The target is bacterial holo-[acyl-carrier-protein] synthase.

Target sequence: MIKGIGVDIIDIPRIKKMISGEGRFVEKIYSQNEIRYCQSKYRKEVHYAARFAAKEAFFKALGTGWRYGMKWQDISVEHDELGKPEIKLTGKTLENFNKNQCSHIHLSITHTKEYAAAVVVIE

Starting antibody Fv, with heavy and light chains each numbered sequentially: VH: EVQLVQSGAEVKKPGASVKVSCKASGYTFTDYEISWVRQAPGQRLEWMGYINPKNGKTKYNEKFTGRVTITRDTSASTAYMELSSLRSEDTAVYYCARTFPTVRGAPDYDVYYWGQGTLVTVSS VL: DIQMTQSPSSLSASVGDRVTITCRASQDIFIFLNWYQQKPGKAPKLLLYYAASLQSGVPSRFSGSGSGTDYTLTISSLQPEDFATYFCQQYLSAPETFGGGTKVEIK

Predicted complex (target, then binder):
């Protein structure tokens, strides 16, 4: 049963500006795994933007609002053995996800030169 | 219980300096930044700067450049804010606040705690 | 610097009313926004962080929403103890900046 769906689109140049700053944006939003992955890429801003959109789409799909202890770093976009992006949850965000009797997270990401978009389906 | 206890009210003359203390308890002092904020009568809050108590690094609001110094003593779990060359418009309640974690992976919920405020009055 | 503009500057409402306060940033702050309640002579009390995350001990009648430059604090059913000034704070970039506040008065 689909519990929720979320979609988000984000301006890549805006993310590029934010990631070039003092690092507070990056350290507060992204997991360490995501930072290592994105920093290894030629167009870092594309990969950061895609992950930001995925996290926003996840929160929209969850629909419960904030629960005590949840944080954006808990939602990590990683890759399966085939290289497909997937969301892994940790911490209080994972606990909240399980409490809402959710079981699966489906993620799809796309981008153009200027925008990244993500769709998340939770069941 | 997280607490930030500030030093008492002060009355100063123009041109003097004031040093306000902020003693933290109930948590590991070096795990969270301490920010300083002031509120003049009837006005909005104004951010002055912060310190990372783990390494002593600071960032200041440029409005106060040259006049504000934020320091800490980790052995006393205490942060300090010193404002020099005081003017009458520096009359305000000065607050310290615990804000962001200094280490990755530390809890970032339930992080914001404020001291009780310190009234600094600058008058001739 | 990122300017924060709140509206309204004040409002009057009855117990039980739904109250909505908005905060607009001069540029995208990516949900790095706090909401505070402040009563006369007291330090600010954090209500919400990350725009919508409820601080421990804060009643569930308080909620937040928004993204980008536009953010909203909602009190779903106003209580007598909610008489106070409410303001937002962006903490994306230094200098951190605060809204001018919204004074909520109970009719």
């Amino acid at each position: 049963m689909i519990k929720g769906i979320g979609v988000d689109i984000i301006d890549i140049p805006r993310i590029k500006k934010m990631i070039s700053g003092e690092g507070r944006f990056v350290e507060k939003i992204y997991s360490q795994n995501e930072i290592r992955y994105c920093q290894s890429k030629y167009r870092k801003e594309v990969h950061y933007a895609a992950r930001f959109a995925a996290k926003e789409a996840f929160f929209k799909a969850l629909g419960t609002g904030w629960r005590y202890g949840m944080k954006w770093q808990d939602i990590s976009v990683e890759h399966d053995e085939l290289g497909k992006p997937e969301i892994k949850l940790t911490g209080k965000t994972l606990e909240n996800f399980n409490k809402n009797q959710c079981s699966h997270i489906h993620l799809s990401i796309t981008h153009t030169k200027e925008y990244a978009a993500a769709v998340v389906v939770i069941e | 219980e997280v607490q930030l206890v500030q030093s008492g009210a002060e009355v100063k003359k123009p041109g003097a300096s004031v040093k306000v203390s902020c003693k933290a308890s109930g948590y590991t002092f070096t795990d969270y930044e301490i920010s300083w904020v002031r509120q003049a009568p009837g006005q909005r809050l104004e951010w002055m700067g912060y310190i990372n108590p783990k390494n002593g690094k600071t960032k200041y609001n440029e409005k106060f450049t040259g006049r504000v110094t934020i320091t800490r003593d980790t052995s006393a779990s205490t942060a300090y804010m010193e404002l020099s060359s005081l003017r009458s418009e520096d009359t305000a309640v000065y607050y310290c606040a615990r804000t962001f974690p200094t280490v990755r992976g530390a809890p970032d919920y339930d992080v914001y705690y404020w001291g009780q405020g310190t009234l600094v009055t600058v008058s001739s | 610097d990122i300017q924060m503009t709140q509206s309204p500057s004040s409002l009057s409402a009855s117990v039980g009313d739904r109250v909505t306060i908005t905060c607009r940033a001069s540029q995208d702050i990516f949900i790095f926004l706090n909401w505070y309640q402040q009563k006369p002579g007291k330090a600010p009390k954090l209500l919400l962080y990350y725009a919508a995350s409820l601080q421990s001990g804060v009643p569930s009648r308080f909620s937040g929403s928004g993204s980008g430059t536009d953010y909203t604090l909602t009190i779903s059913s106003l209580q007598p103890e909610d008489f106070a000034t409410y303001f937002c704070q962006q903490y994306l970039s230094a200098p951190e900046t605060f809204g001018g506040g919204t004074k909520v008065e109970i009719k």

All structures and binding effects described here are computed predictions, and none has been measured.

## Design 1

Light F32 touches target F25, K28 and I29, while light A52 grazes target W66. What does light F32L+A52S do?

Result: Predicted binding is much stronger, and this becomes the parent sequence. L32 touches only target K28, and S52 still grazes W66. Light Y50 and L92 gain hydrogen bonds to the backbones of target K28 and R24, respectively, while heavy R104 loses its salt bridge to target E27. The smaller leucine may let its neighbors settle closer, though neither mutation is tested alone.

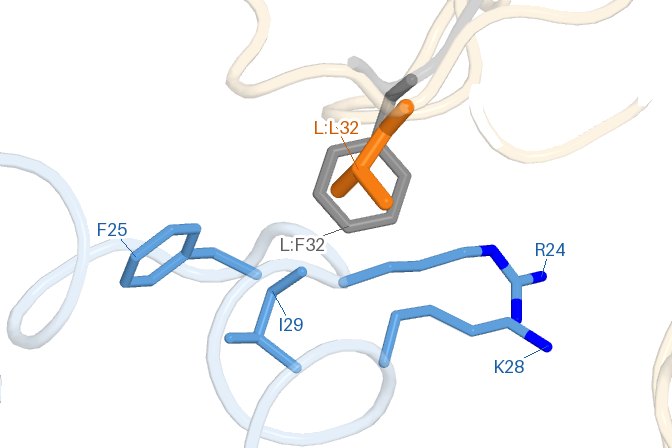
Light F32L near target R24, F25, K28 and I29, with the old side chain gray, the new one orange and the target blue. The close-ups each come from a single predicted structure, whose polar contacts are dashed; the description keeps to bonds found in a majority of the models.

## Design 2

Light I31 rests against target W72, light L32 meets K28, and light S93 brushes G23. How does light I31L+L32W+S93A fare?

Result: Computed binding goes down sharply, and the antibody cannot be placed reliably. Tryptophan may be too bulky at position 32, but the mutations cannot be separated.

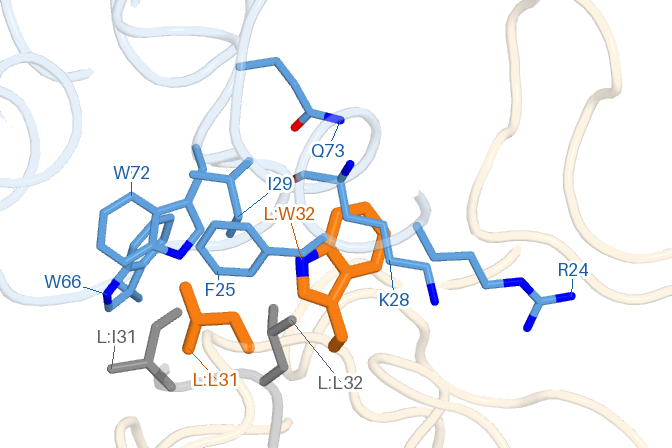
Light I31L+L32W near target F25, K28, I29 and W72.

## Design 3

Heavy D110 has no lasting target contact, light L32 touches target K28, and light S56 touches Y68. What follows from heavy D110E + light L32I+S56W?

Result: The combination is predicted to be neutral, so the parent stays. E110 reaches target K71, I32 adds I29, and W56 adds G69. Losses elsewhere, including the salt bridge from heavy K59 to target E22, may offset these gains.

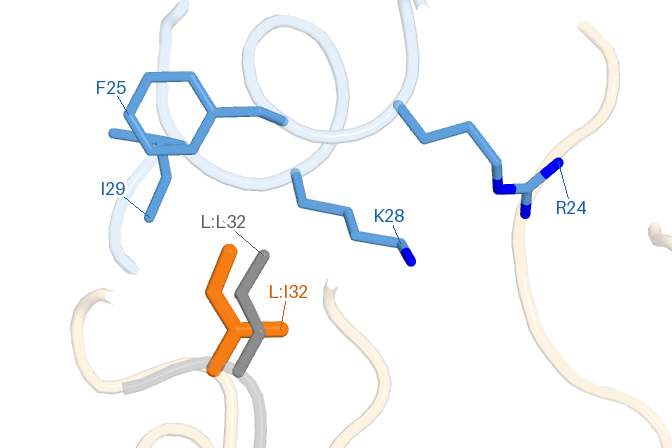
Light L32I near target R24, F25, K28 and I29.

## Design 4

Light F30 lies among target R14, I15, M18, F25 and F52. Light Y50 contacts target K28, K71 and W72 and hydrogen-bonds to the K28 backbone, while light Q55 skims Y68. What happens with light F30Q+Y50Q+Q55V?

Result: Predicted binding is far weaker, with no dependable model of the complex. Glutamine is probably a poor substitute for rings that cover largely nonpolar surfaces.

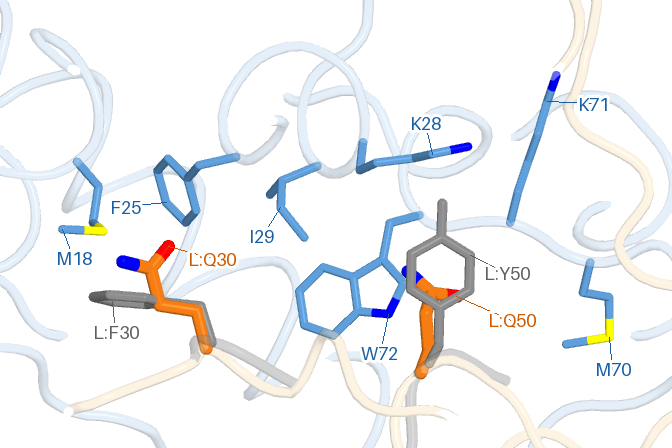
Light F30Q+Y50Q, overlaid on the parent's pose, near target M18, F25, K28 and W72.

## Design 5

The backbone of heavy A106 hydrogen-bonds to target K71. What is the effect of heavy A106K?

Result: Computed binding is essentially unchanged, and the parent is kept. K106 makes no persistent contact, suggesting that the lost bond contributes little.

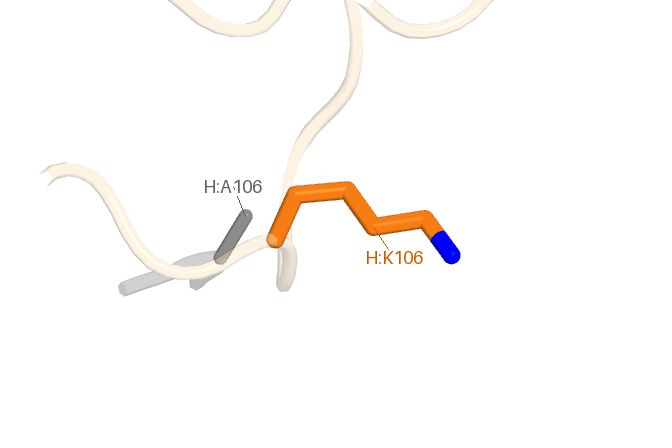
Heavy A106K, with no target residue close enough to draw.

## Design 6

Light S93 only brushes target G23. Does light S93G matter?

Result: It is predicted to be neutral and is not kept. Glycine brushes G23 too, so the serine hydroxyl seems dispensable. Contacts from heavy D108 to target K71 and light S56 to target Y68 lapse without evident cost.

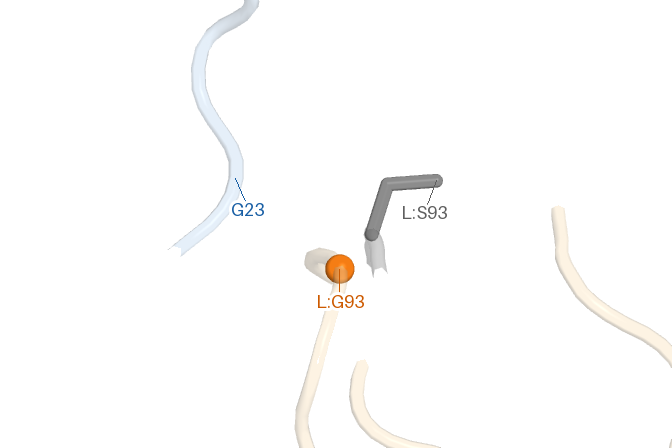
Light S93G beside target G23.

## Design 7

Heavy D108 forms a salt bridge with target K28 and touches K71. Light Y49, in the framework, and light Y50 hydrogen-bond to the backbones of target G69 and K28, respectively. What about heavy D108L + light Y49G+Y50I?

Result: The set is predicted to be strongly deleterious and yields no trustworthy structure. Removing a negative charge and both tyrosines plausibly strips the target lysines and nearby backbone of their partners.

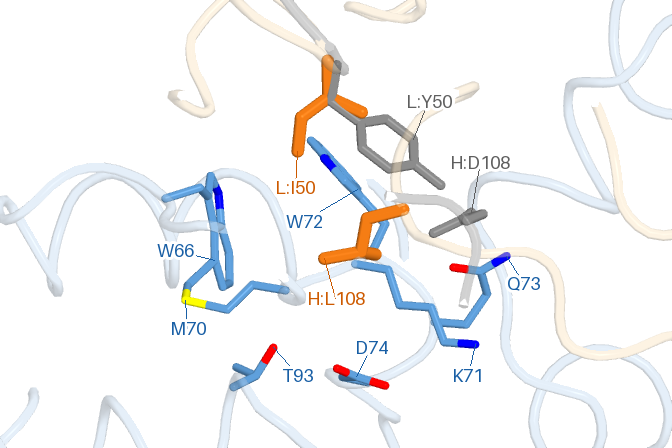
Heavy D108L + light Y50I, overlaid on the parent's pose, near target W66, M70, K71 and W72.

## Design 8

Heavy K54 and T99 make no consistent target contact, and light S53 grazes target W66. How does heavy K54Y+T99G + light S53D compare with the parent?

Result: Computed binding falls steeply, and the antibody's placement becomes uncertain. The original contacts do not explain this, though glycine might loosen the heavy CDR3 loop.

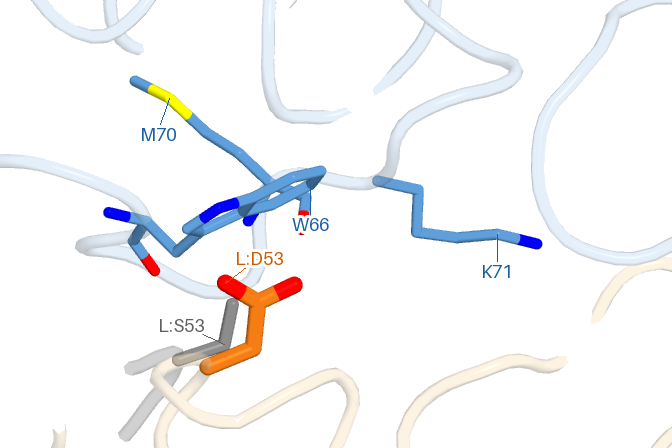
Light S53D near target W66, M70 and K71.

## Design 9

Heavy D110 lacks a regular partner, light F30 covers the patch around target M18 and F25, and light Y50 meets K28, K71 and W72. What does heavy D110I + light F30S+Y50D do?

Result: Predicted binding is much weaker, and no reliable complex emerges. As in design 4, polar replacements for both rings probably sacrifice nonpolar contact.

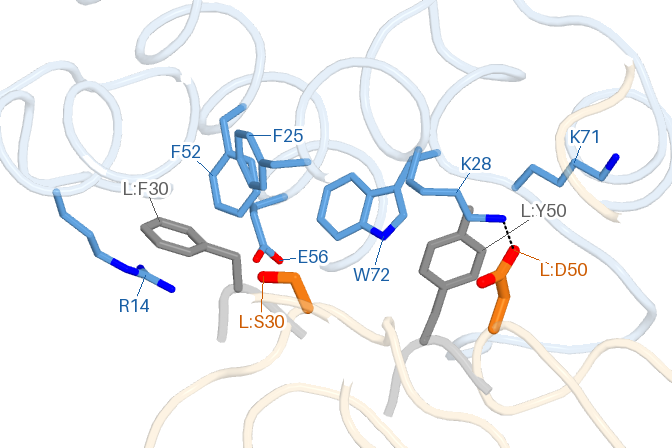
Light F30S+Y50D near target R14, F25, K28, F52, K71 and W72.

## Design 10

Light Y49 hydrogen-bonds to the target G69 backbone. Light L92 touches target M18 and F25 and shares a backbone hydrogen bond with R24. What comes of light Y49R+L92F?

Result: The pair is predicted to be highly deleterious, leaving the binding geometry unresolved. Phenylalanine may crowd M18 and F25, or arginine may be repelled by this lysine- and arginine-rich surface.

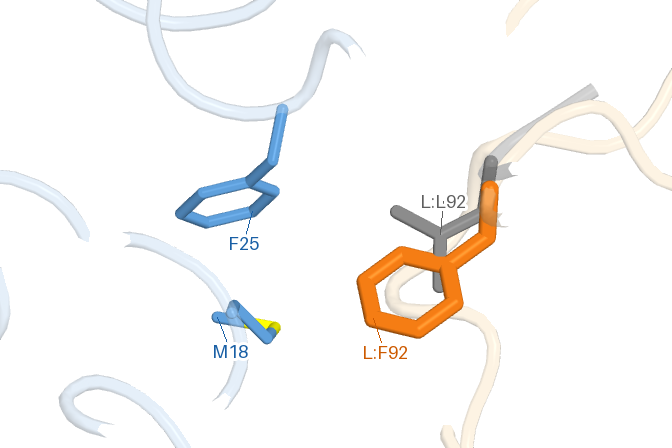
Light L92F near target M18 and F25.

## Design 11

Heavy E33 forms a salt bridge with target R24, heavy R104 hydrogen-bonds to Q32, and light S52 grazes W66. How does heavy E33Y+R104K + light S52D perform?

Result: Computed binding goes down a long way, with no credible placement. Tyrosine cannot form the salt bridge, and lysine offers fewer hydrogen-bonding options than arginine; either could contribute.

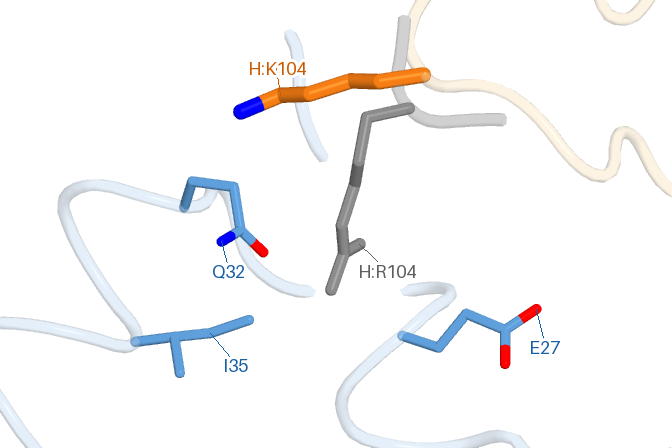
Heavy R104K, overlaid on the parent's pose, near target E27, Q32 and I35.

## Design 12

Light S56 lies against target Y68. What changes with light S56N?

Result: Predicted binding holds steady, and the parent remains. N56 only skims Y68, but light L54 picks up that contact. Light Y49 gains a hydrogen bond to the target M70 backbone, while heavy R104 loses one to target Q32. These exchanges may balance out.

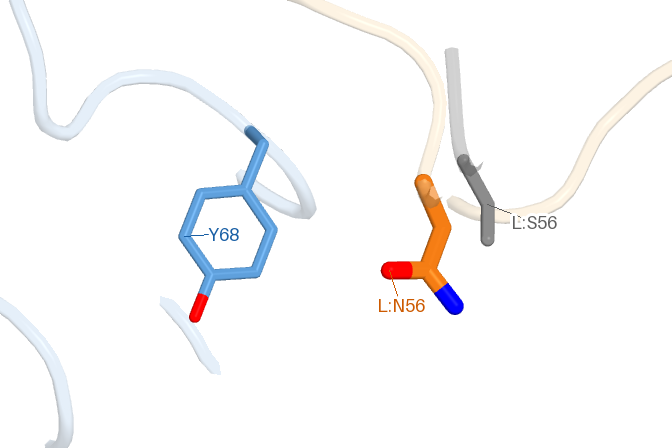
Light S56N beside target Y68.

## Design 13

Heavy E33 pairs with target R24, heavy G105 brushes K71, and light S53 grazes W66. What is the effect of heavy E33D+G105S + light S53D?

Result: Predicted binding is far weaker, and the modelled complex is unreliable. S53D also appears in design 8, making it a suspect, but it is never tested alone.

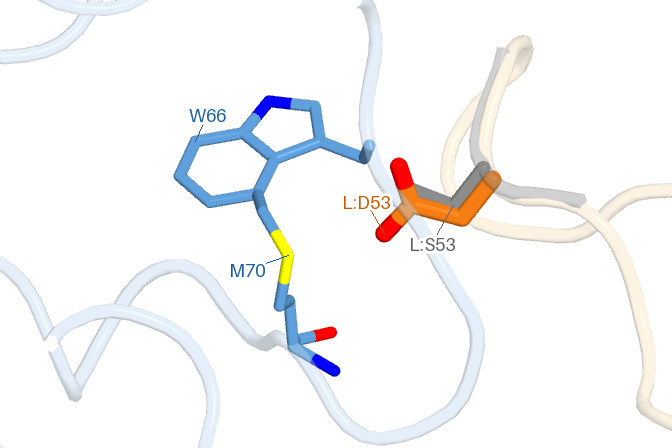
Light S53D, overlaid on the parent's pose, near target W66 and M70.

## Design 14

Heavy F100, in CDR3, leans against target R24 and K28. What does heavy F100H do?

Result: Computed binding goes up greatly, and this becomes the parent sequence. H100 keeps both contacts and adds a hydrogen bond to K28. Histidine likely suits these charged residues because it combines a flat ring with hydrogen-bonding nitrogens. Elsewhere, heavy Y109 gains contact with target K71, and light S53 bonds to the target M70 backbone.

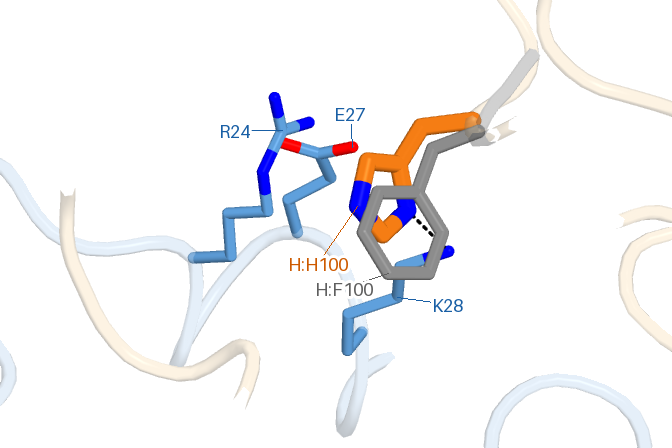
Heavy F100H near target R24, E27 and K28.

## Design 15

Heavy E33 pairs with target R24, heavy P107 has no stable target contact, and light S52 now touches target R67. How does heavy E33D+P107E + light S52D fare?

Result: It is predicted to be strongly deleterious. D33 keeps the salt bridge, while E107 and D52 merely graze target K71 and R67, respectively. These contacts explain little, although losing proline may alter the loop's shape.

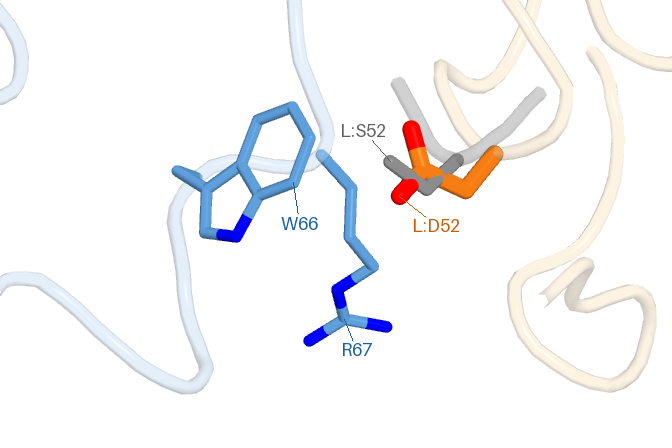
Light S52D near target W66 and R67.

## Design 16

Heavy Y109 touches target G69, K71 and K92, and light F30 covers R14, I15, M18, F25 and F52. Light L54 touches target Y68 and shares a backbone hydrogen bond with R67. What happens with heavy Y109S + light F30M+L54Q?

Result: Predicted binding is stronger, giving a new parent sequence. S109 hydrogen-bonds to target K71 and, through its backbone, to K28. M30 keeps the patch except for I15, while Q54 only brushes target G69. Methionine probably preserves nonpolar contact that glutamine and serine could not, while the small S109 may let the loop approach the lysines. No single mutation can be credited.

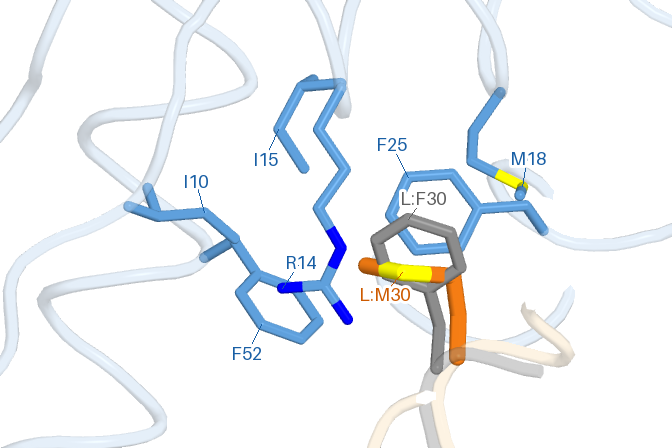
Light F30M among target I10, R14, I15, M18, F25 and F52.

## Design 17

Light S93 still lightly touches target G23. What does light S93A do?

Result: Computed binding stays level, and the parent is retained. Alanine makes the same faint contact, again suggesting that the hydroxyl is unimportant.

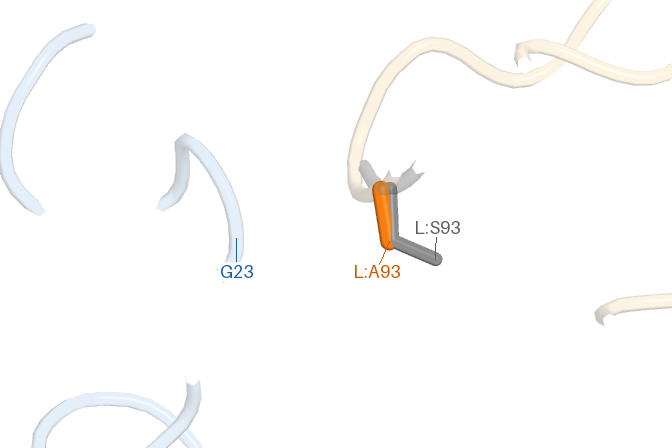
Light S93A beside target G23.

## What the predictions favor

Design 16 is the best overall, with much stronger predicted binding than the start. It carries heavy F100H+Y109S and light F30M+F32L+A52S+L54Q.

Final sequence: VH: EVQLVQSGAEVKKPGASVKVSCKASGYTFTDYEISWVRQAPGQRLEWMGYINPKNGKTKYNEKFTGRVTITRDTSASTAYMELSSLRSEDTAVYYCARTHPTVRGAPDSDVYYWGQGTLVTVSS VL: DIQMTQSPSSLSASVGDRVTITCRASQDIMILLNWYQQKPGKAPKLLLYYASSQQSGVPSRFSGSGSGTDYTLTISSLQPEDFATYFCQQYLSAPETFGGGTKVEIK

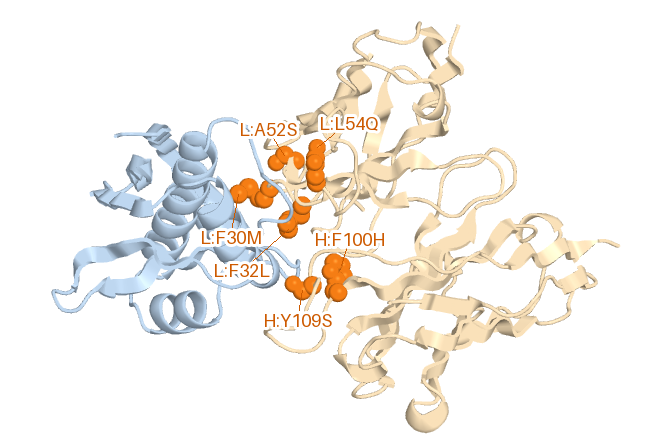
The final complex, with the target pale blue, the binder pale orange and mutated side chains as orange spheres.

The predictions favor nonpolar side chains against the helical patch around target M18, F25 and F52, supplied by light M30 and L92. Nearby, a medium aliphatic residue suits light 32, and light I31 and Y50 cover target W72, with Y50 also bonding to the K28 backbone.

The target's positive charges favor well-placed polar partners. Heavy E33 and light E96 pair with target R24, light D28 with R14, and heavy D110 with K28. Heavy H100, the only change shown to help on its own, hydrogen-bonds to target R24 and K28. Heavy S109 bonds to K28 and K71, and heavy R104 to Q32 and the nearby target backbone. Light 56, light 93 and heavy 106 appear more tolerant.

The changes to avoid are inferred from combined mutations: polar residues at light 30, replacement of light Y49 or Y50, bulky rings at light 32 or 92, and aspartate at light 52 or 53. Designs that alter heavy E33 also have much weaker predicted binding, so the predictions favor keeping that glutamate.